# Nanobody side chains at the surface of nuclear transport factor 2

The target is nuclear transport factor 2 from Shewanella.

Target sequence: MISEQFGLGVVSSYIEFLNTGNFEGIASLYSKNAIVEDPIGSDKIVGRTAIRDFYRQAVLGVHQVNQLGQVRVANNEIAFPFEVILANDPTLTISVIDTFKLNDEGEIDTMRAFWGPGNVTSL

Starting nanobody, numbered sequentially along the chain: QVQLQESGGGLVQAGGSLRLSCAASGTDINIVDAGWYRQAPGKERELVASIYGNDNTNYADSVKGRFTISRDNAKNTVYLQMNSLKPEDTAVYYCAVVISVKLHFFSLHLYWGQGTQVTVSS

All structures and binding outcomes here are computed predictions, and none comes from an assay.

## CDR2 and the strand-facing side of CDR3

The candidate containing Y52N+L110V is predicted to bind more loosely than the starting design, our first baseline. In that baseline, binder Tyr52 hydrogen-bonds to the backbone of target Leu123, while binder Leu110 grazes Asp89, Leu92 and Leu123. The shorter asparagine may fall short of that backbone, but the candidate cannot be placed reliably, so its contacts are unknown.

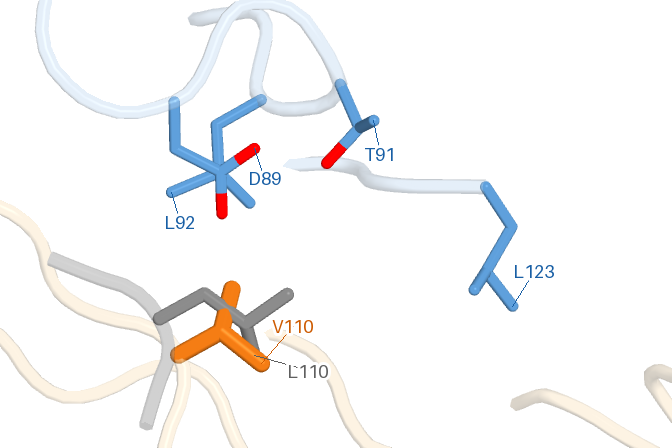
L110V near target Asp89, Thr91, Leu92 and Leu123, with the old side chain gray, the new one orange and target residues blue. Only one of the repeated predictions is pictured each time, with dashes for its possible hydrogen bonds; the text counts only contacts that most of the models share.

As a result of V98I+F105N, predicted affinity is lost. Both positions lie in CDR3: Val98 rests against target Leu92, and Phe105 nestles among Ala58, Val62, Val84, Ile94 and Trp115. A small polar amide is probably a poor substitute for a ring in such hydrophobic surroundings, although no dependable pose emerges and Ile98 could also contribute.

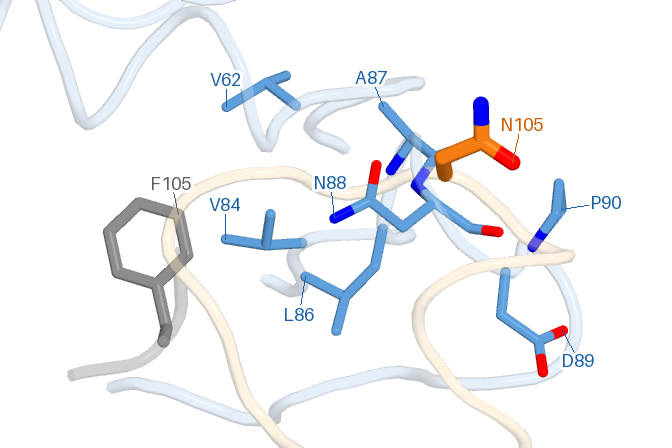
F105N, laid onto the earlier design's pose, near target Val62, Val84, Leu86 and Asn88.

Note on N54D+L108F: predicted binding goes down. Binder Asn54 in CDR2 lies against target Gly118, and Leu108 in CDR3 meets the strand residues Leu86 and Ile94. The mutations add charge at one site and bulk at the other. With the binding mode uncertain, we cannot say which matters.

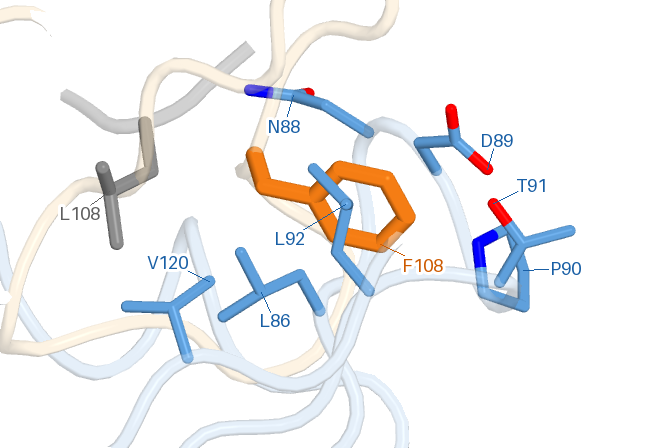
L108F, laid onto the earlier design's pose, near target Leu86, Leu92 and Val120.

The sequence containing N54L+L110I is expected to hold the target more loosely. It replaces the amide beside target Gly118 with hydrocarbon and reshapes the binder side chain that skims Asp89, Leu92 and Leu123. Again no trustworthy pose is found, so the starting design remains the baseline.

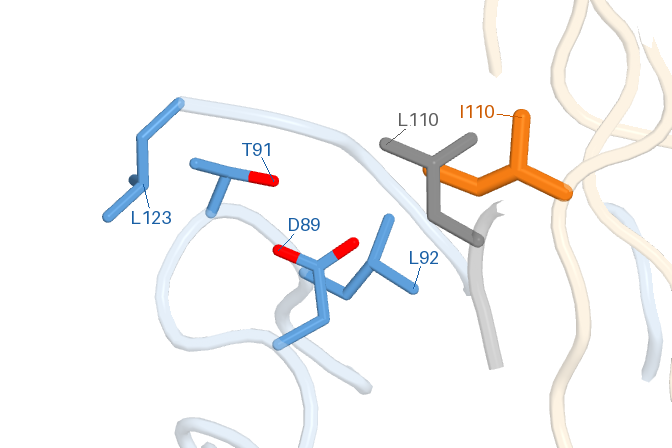
L110I near target Asp89, Thr91, Leu92 and Leu123.

## CDR1 and the helix-facing side of CDR3

With D33I+F106W, predicted affinity is gained. In CDR1, Asp33 gives up a hydrogen bond to target Ser122, and Ile33 instead lies against Val120 and Thr121. In CDR3, Trp106 meets the same helix residues as Phe106: Phe54, Gln57 and Ala58. Binder Tyr52 also loses its bond to Leu123. Burying more nonpolar surface plausibly outweighs the lost hydrogen bonds, though neither mutation can be credited alone. This candidate becomes the baseline.

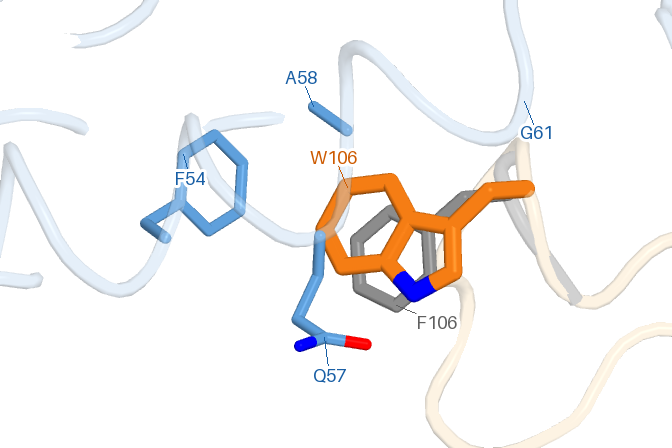
F106W beside target Phe54, Gln57, Ala58 and Gly61.

Note on N30I+H104R: modelled binding goes up. Binder His104 only brushes target Trp115, whereas Arg104 hydrogen-bonds to the backbone of Asp38 and lies against Phe54. Arginine suits such a site because its long, flat-ended side chain can both donate hydrogen bonds and cover a ring. In CDR1, Ile30 makes slight contact with Pro117 where Asn30 had no steady partner, and binder Leu103 gains contact with Trp115 and Pro117. The contacts suggest that Arg104 contributes more than Ile30, and both are carried forward.

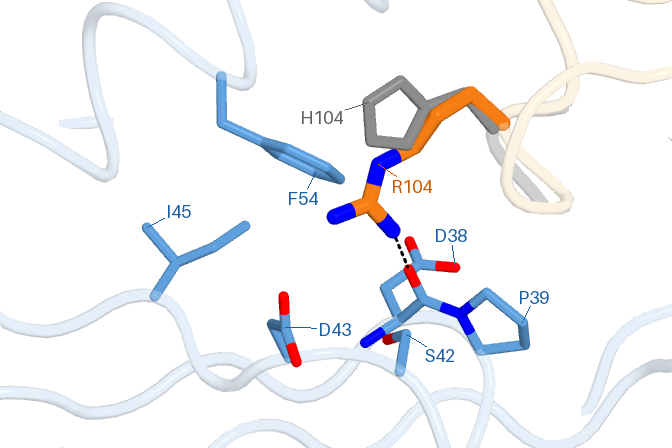
H104R among target Asp38, Pro39, Ser42, Asp43, Ile45 and Phe54.

The candidate containing I29F+S100N is predicted to bind far more loosely. Neither Ile29 in CDR1 nor Ser100 in CDR3 has a steady target contact, and the candidate has no reliable pose, so contacts do not explain the drop. One possibility is that these residues support the shape of the binder's loops.

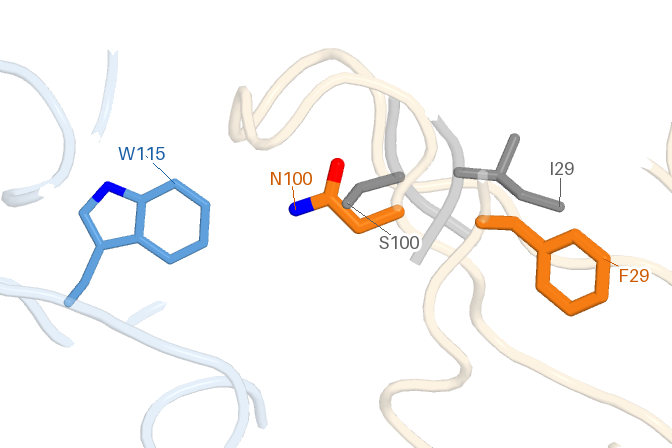
I29F+S100N, shown with target Trp115.

## The flanks of CDR3 and the neighboring loops

As a result of L103G+L108I, computed affinity falls. Binder Leu103 fits against target Pro39, Trp115 and Pro117, but Gly103 only skims the first two. Ile108 retains Leu86 and exchanges Val120 for Ile94 and Trp115. Glycine removes a hydrophobic side chain and makes the loop more flexible, a likely cost, although the reshaping at 108 may share the blame.

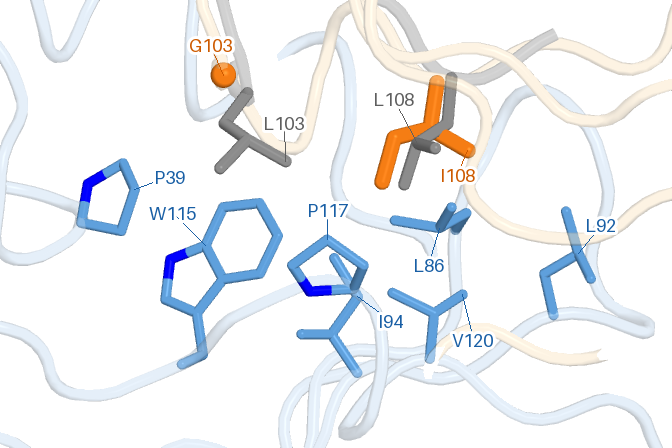
L103G+L108I among target Pro39, Leu86, Ile94, Trp115, Pro117 and Val120.

Note on Y52D+L110R: predicted binding rises. Binder Leu110 has no steady partner in this baseline, while Arg110 forms a salt bridge with target Asp89 and hydrogen-bonds to Thr91 and Ser122. A backbone hydrogen bond from binder Trp106 to Asn88 is lost. Neither tyrosine nor aspartate at 52 holds a steady contact, so the gain probably comes from arginine. An acid flanked by hydroxyl groups offers it partners that the earlier valine and isoleucine could not use. Both mutations enter the baseline.

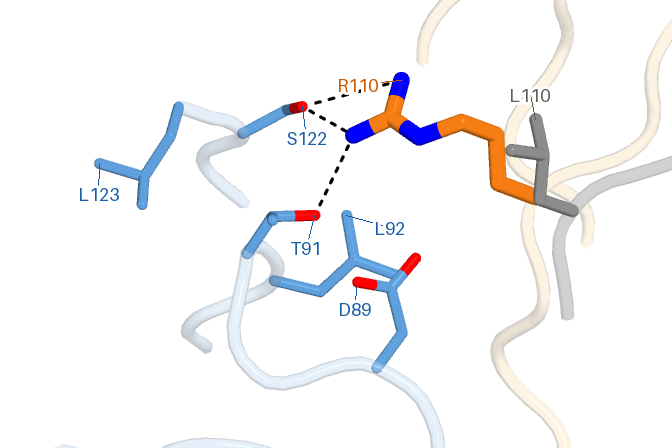
L110R near target Asp89, Thr91, Leu92, Ser122 and Leu123.

The sequence containing V32L+D55G is modelled as binding more loosely. In CDR1, Leu32 meets target Pro117 and Val120 just as Val32 does, and CDR2 position 55 has no steady contact before or after. The contacts leave the loss unexplained, though a poorer leucine fit or a more mobile CDR2 is conceivable.

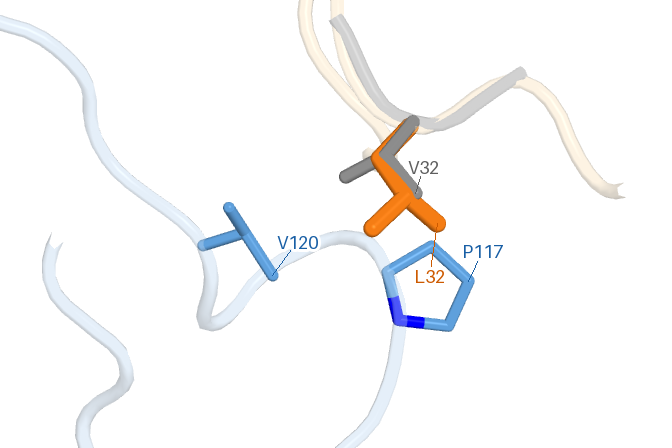
V32L against target Pro117 and Val120.

With L103I+L108M, some predicted affinity is lost. Binder Ile103 keeps leucine's partners, target Pro39, Trp115 and Pro117. Met108 adds Ile94 and Trp115 to Leu86 and Val120, and the backbone bond from Trp106 to Asn88 returns. Touching more residues is therefore no guarantee of improvement. Isoleucine's branching near the backbone or methionine's flexibility may carry a cost that the contacts do not reveal.

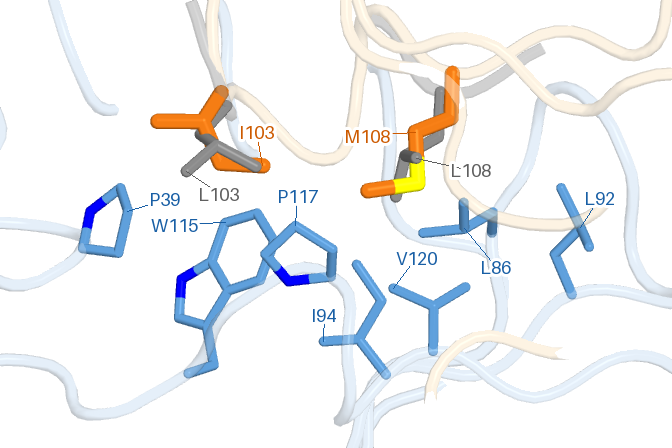
L103I+L108M among target Pro39, Leu86, Ile94, Trp115, Pro117 and Val120.

## The Trp115 and Pro117 surface and its surroundings

Note on G53E+L103D: predicted binding goes down sharply. Binder Asp103 abandons target Pro39, Trp115 and Pro117 and merely grazes Ser42. Its neighbor Arg104 loses both Asp38 and Phe54, while Phe105 trades Gly61 for Asp38. In CDR2, Glu53 presses on Pro117 and Gly118, which Gly53 only brushes, and Ile33 picks up Ser122. A carboxylate at 103 seems ill suited to a nonpolar patch near target Asp38 and may unsettle the loop, though Glu53 could add to the loss.

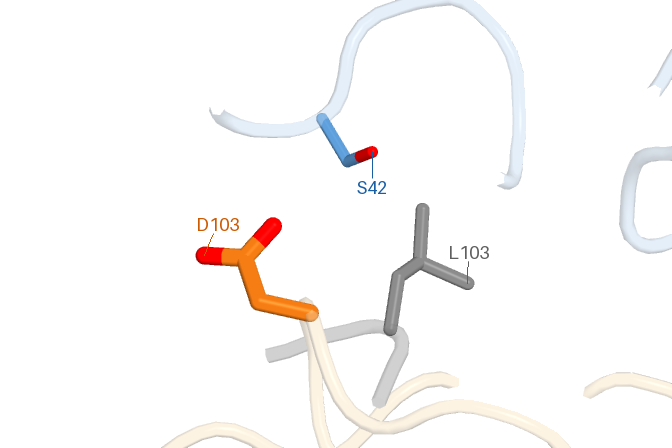
L103D near target Ser42, with the old binder laid onto the new pose.

The candidate containing W106K+L108F is predicted to bind much more loosely, and its pose shifts. Binder Lys106 leaves the helix residues Phe54, Gln57 and Ala58 to form a salt bridge with target Asp38 and lie against Ile94 and Trp115. Phe108 adds those same nonpolar partners and a backbone hydrogen bond to Asn88. Binder Arg104 gives up Asp38 and Phe54 for a salt bridge with Asp43, Phe105 reaches Phe54, and Leu103 loses Pro39. The new salt bridges apparently cannot repay the loss of tryptophan on the helix and the accompanying rearrangement.

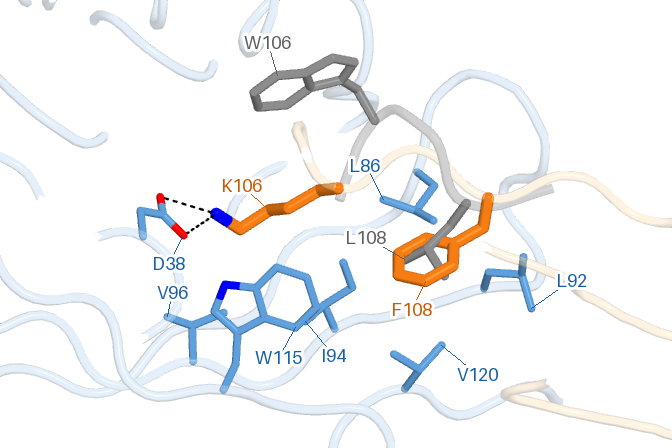
W106K+L108F among target Asp38, Leu86, Ile94, Trp115 and Val120.

As a result of G53D+N54D, expected affinity declines. Binder Asp53 leans on target Pro117, but Asp54 loses the contact that asparagine makes with Gly118. Neither carboxylate finds a positive partner, and alongside binder Asp52 and Asp55 they create a run of acids that may repel one another.

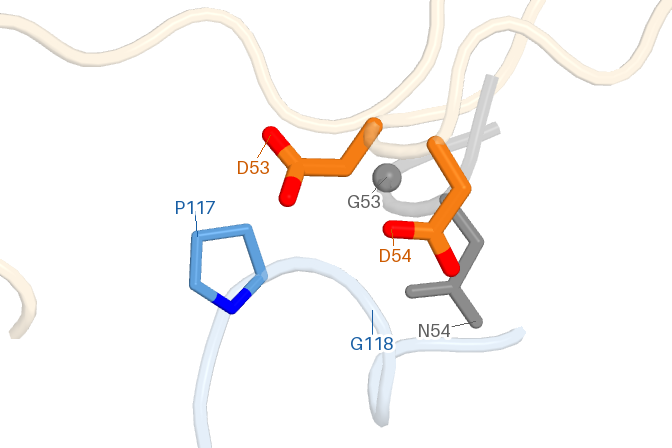
G53D+N54D beside target Pro117 and Gly118.

Note on G53P+L103M: computed binding goes down. Binder Pro53 sits against target Pro117 and Gly118, and Met103 keeps leucine's partners while adding Gly116. The contacts offer no clear reason. Glutamate, aspartate and proline at 53 all appear in weaker candidates, which hints that CDR2 needs glycine's small size or backbone freedom, but none is tested alone.

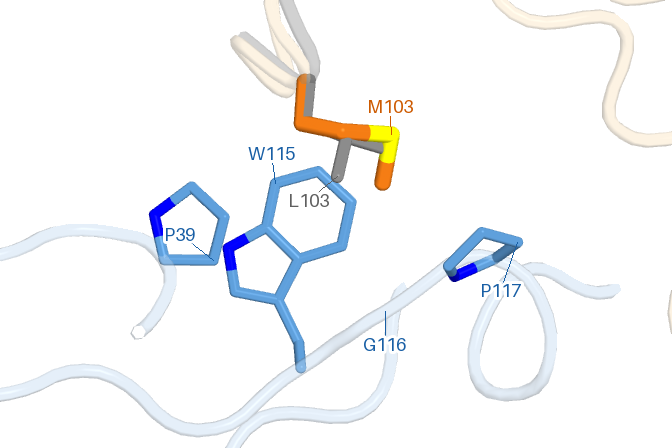
L103M against target Pro39, Trp115, Gly116 and Pro117.

## The interface as a whole

The best design overall carries N30I+D33I+Y52D+H104R+F106W+L110R. It is predicted to bind far better than the starting nanobody, and its interface is modelled with confidence.

Final sequence: QVQLQESGGGLVQAGGSLRLSCAASGTDIIIVIAGWYRQAPGKERELVASIDGNDNTNYADSVKGRFTISRDNAKNTVYLQMNSLKPEDTAVYYCAVVISVKLRFWSLHRYWGQGTQVTVSS

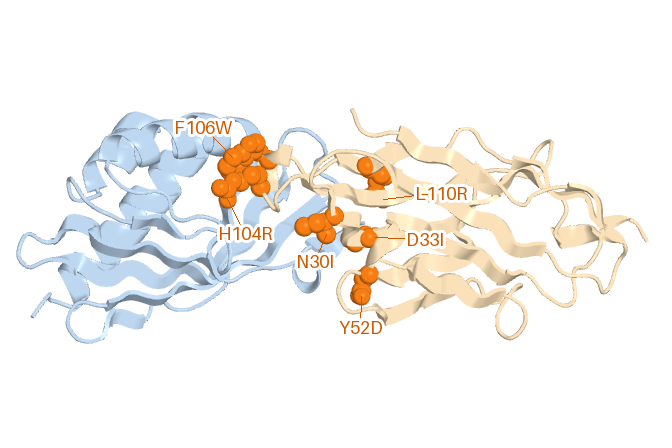
The final complex, with the target pale blue, the binder pale orange and side chains that differ from the start as orange spheres.

The predictions favor a hydrophobic center supplied by CDR3. Binder Phe105 sits among target Ala58, Gly61, Val62, Val84, Leu86, Ile94 and Trp115, and a large aromatic, Trp106, covers the helix at Phe54, Gln57 and Ala58. Leucine is favored on both flanks, at 103 against Pro39, Trp115 and Pro117, and at 108 against Leu86 and Val120. Compact nonpolar side chains extend this surface: Val98 on target Leu92, and Val32 and Ile33 along Pro117, Val120 and Thr121.

Around that center, the favored polar residues have specific partners. Binder Arg104 reaches the Asp38 backbone, His109 bonds to Asn88, and Arg110 engages Asp89, Thr91 and Ser122. Neutral Asn54 rests on target Gly118.

Because every mutation is tested in a pair, the cautions are inferences. The predictions disfavor polar or charged replacements at binder positions 103, 105 and 106, extra acids at 53 and 54, and even similar hydrophobic substitutes for the leucines at 103 and 108. They also favor leaving Ile29, Gly53 and Ser100 in place, although these make little or no contact with the target.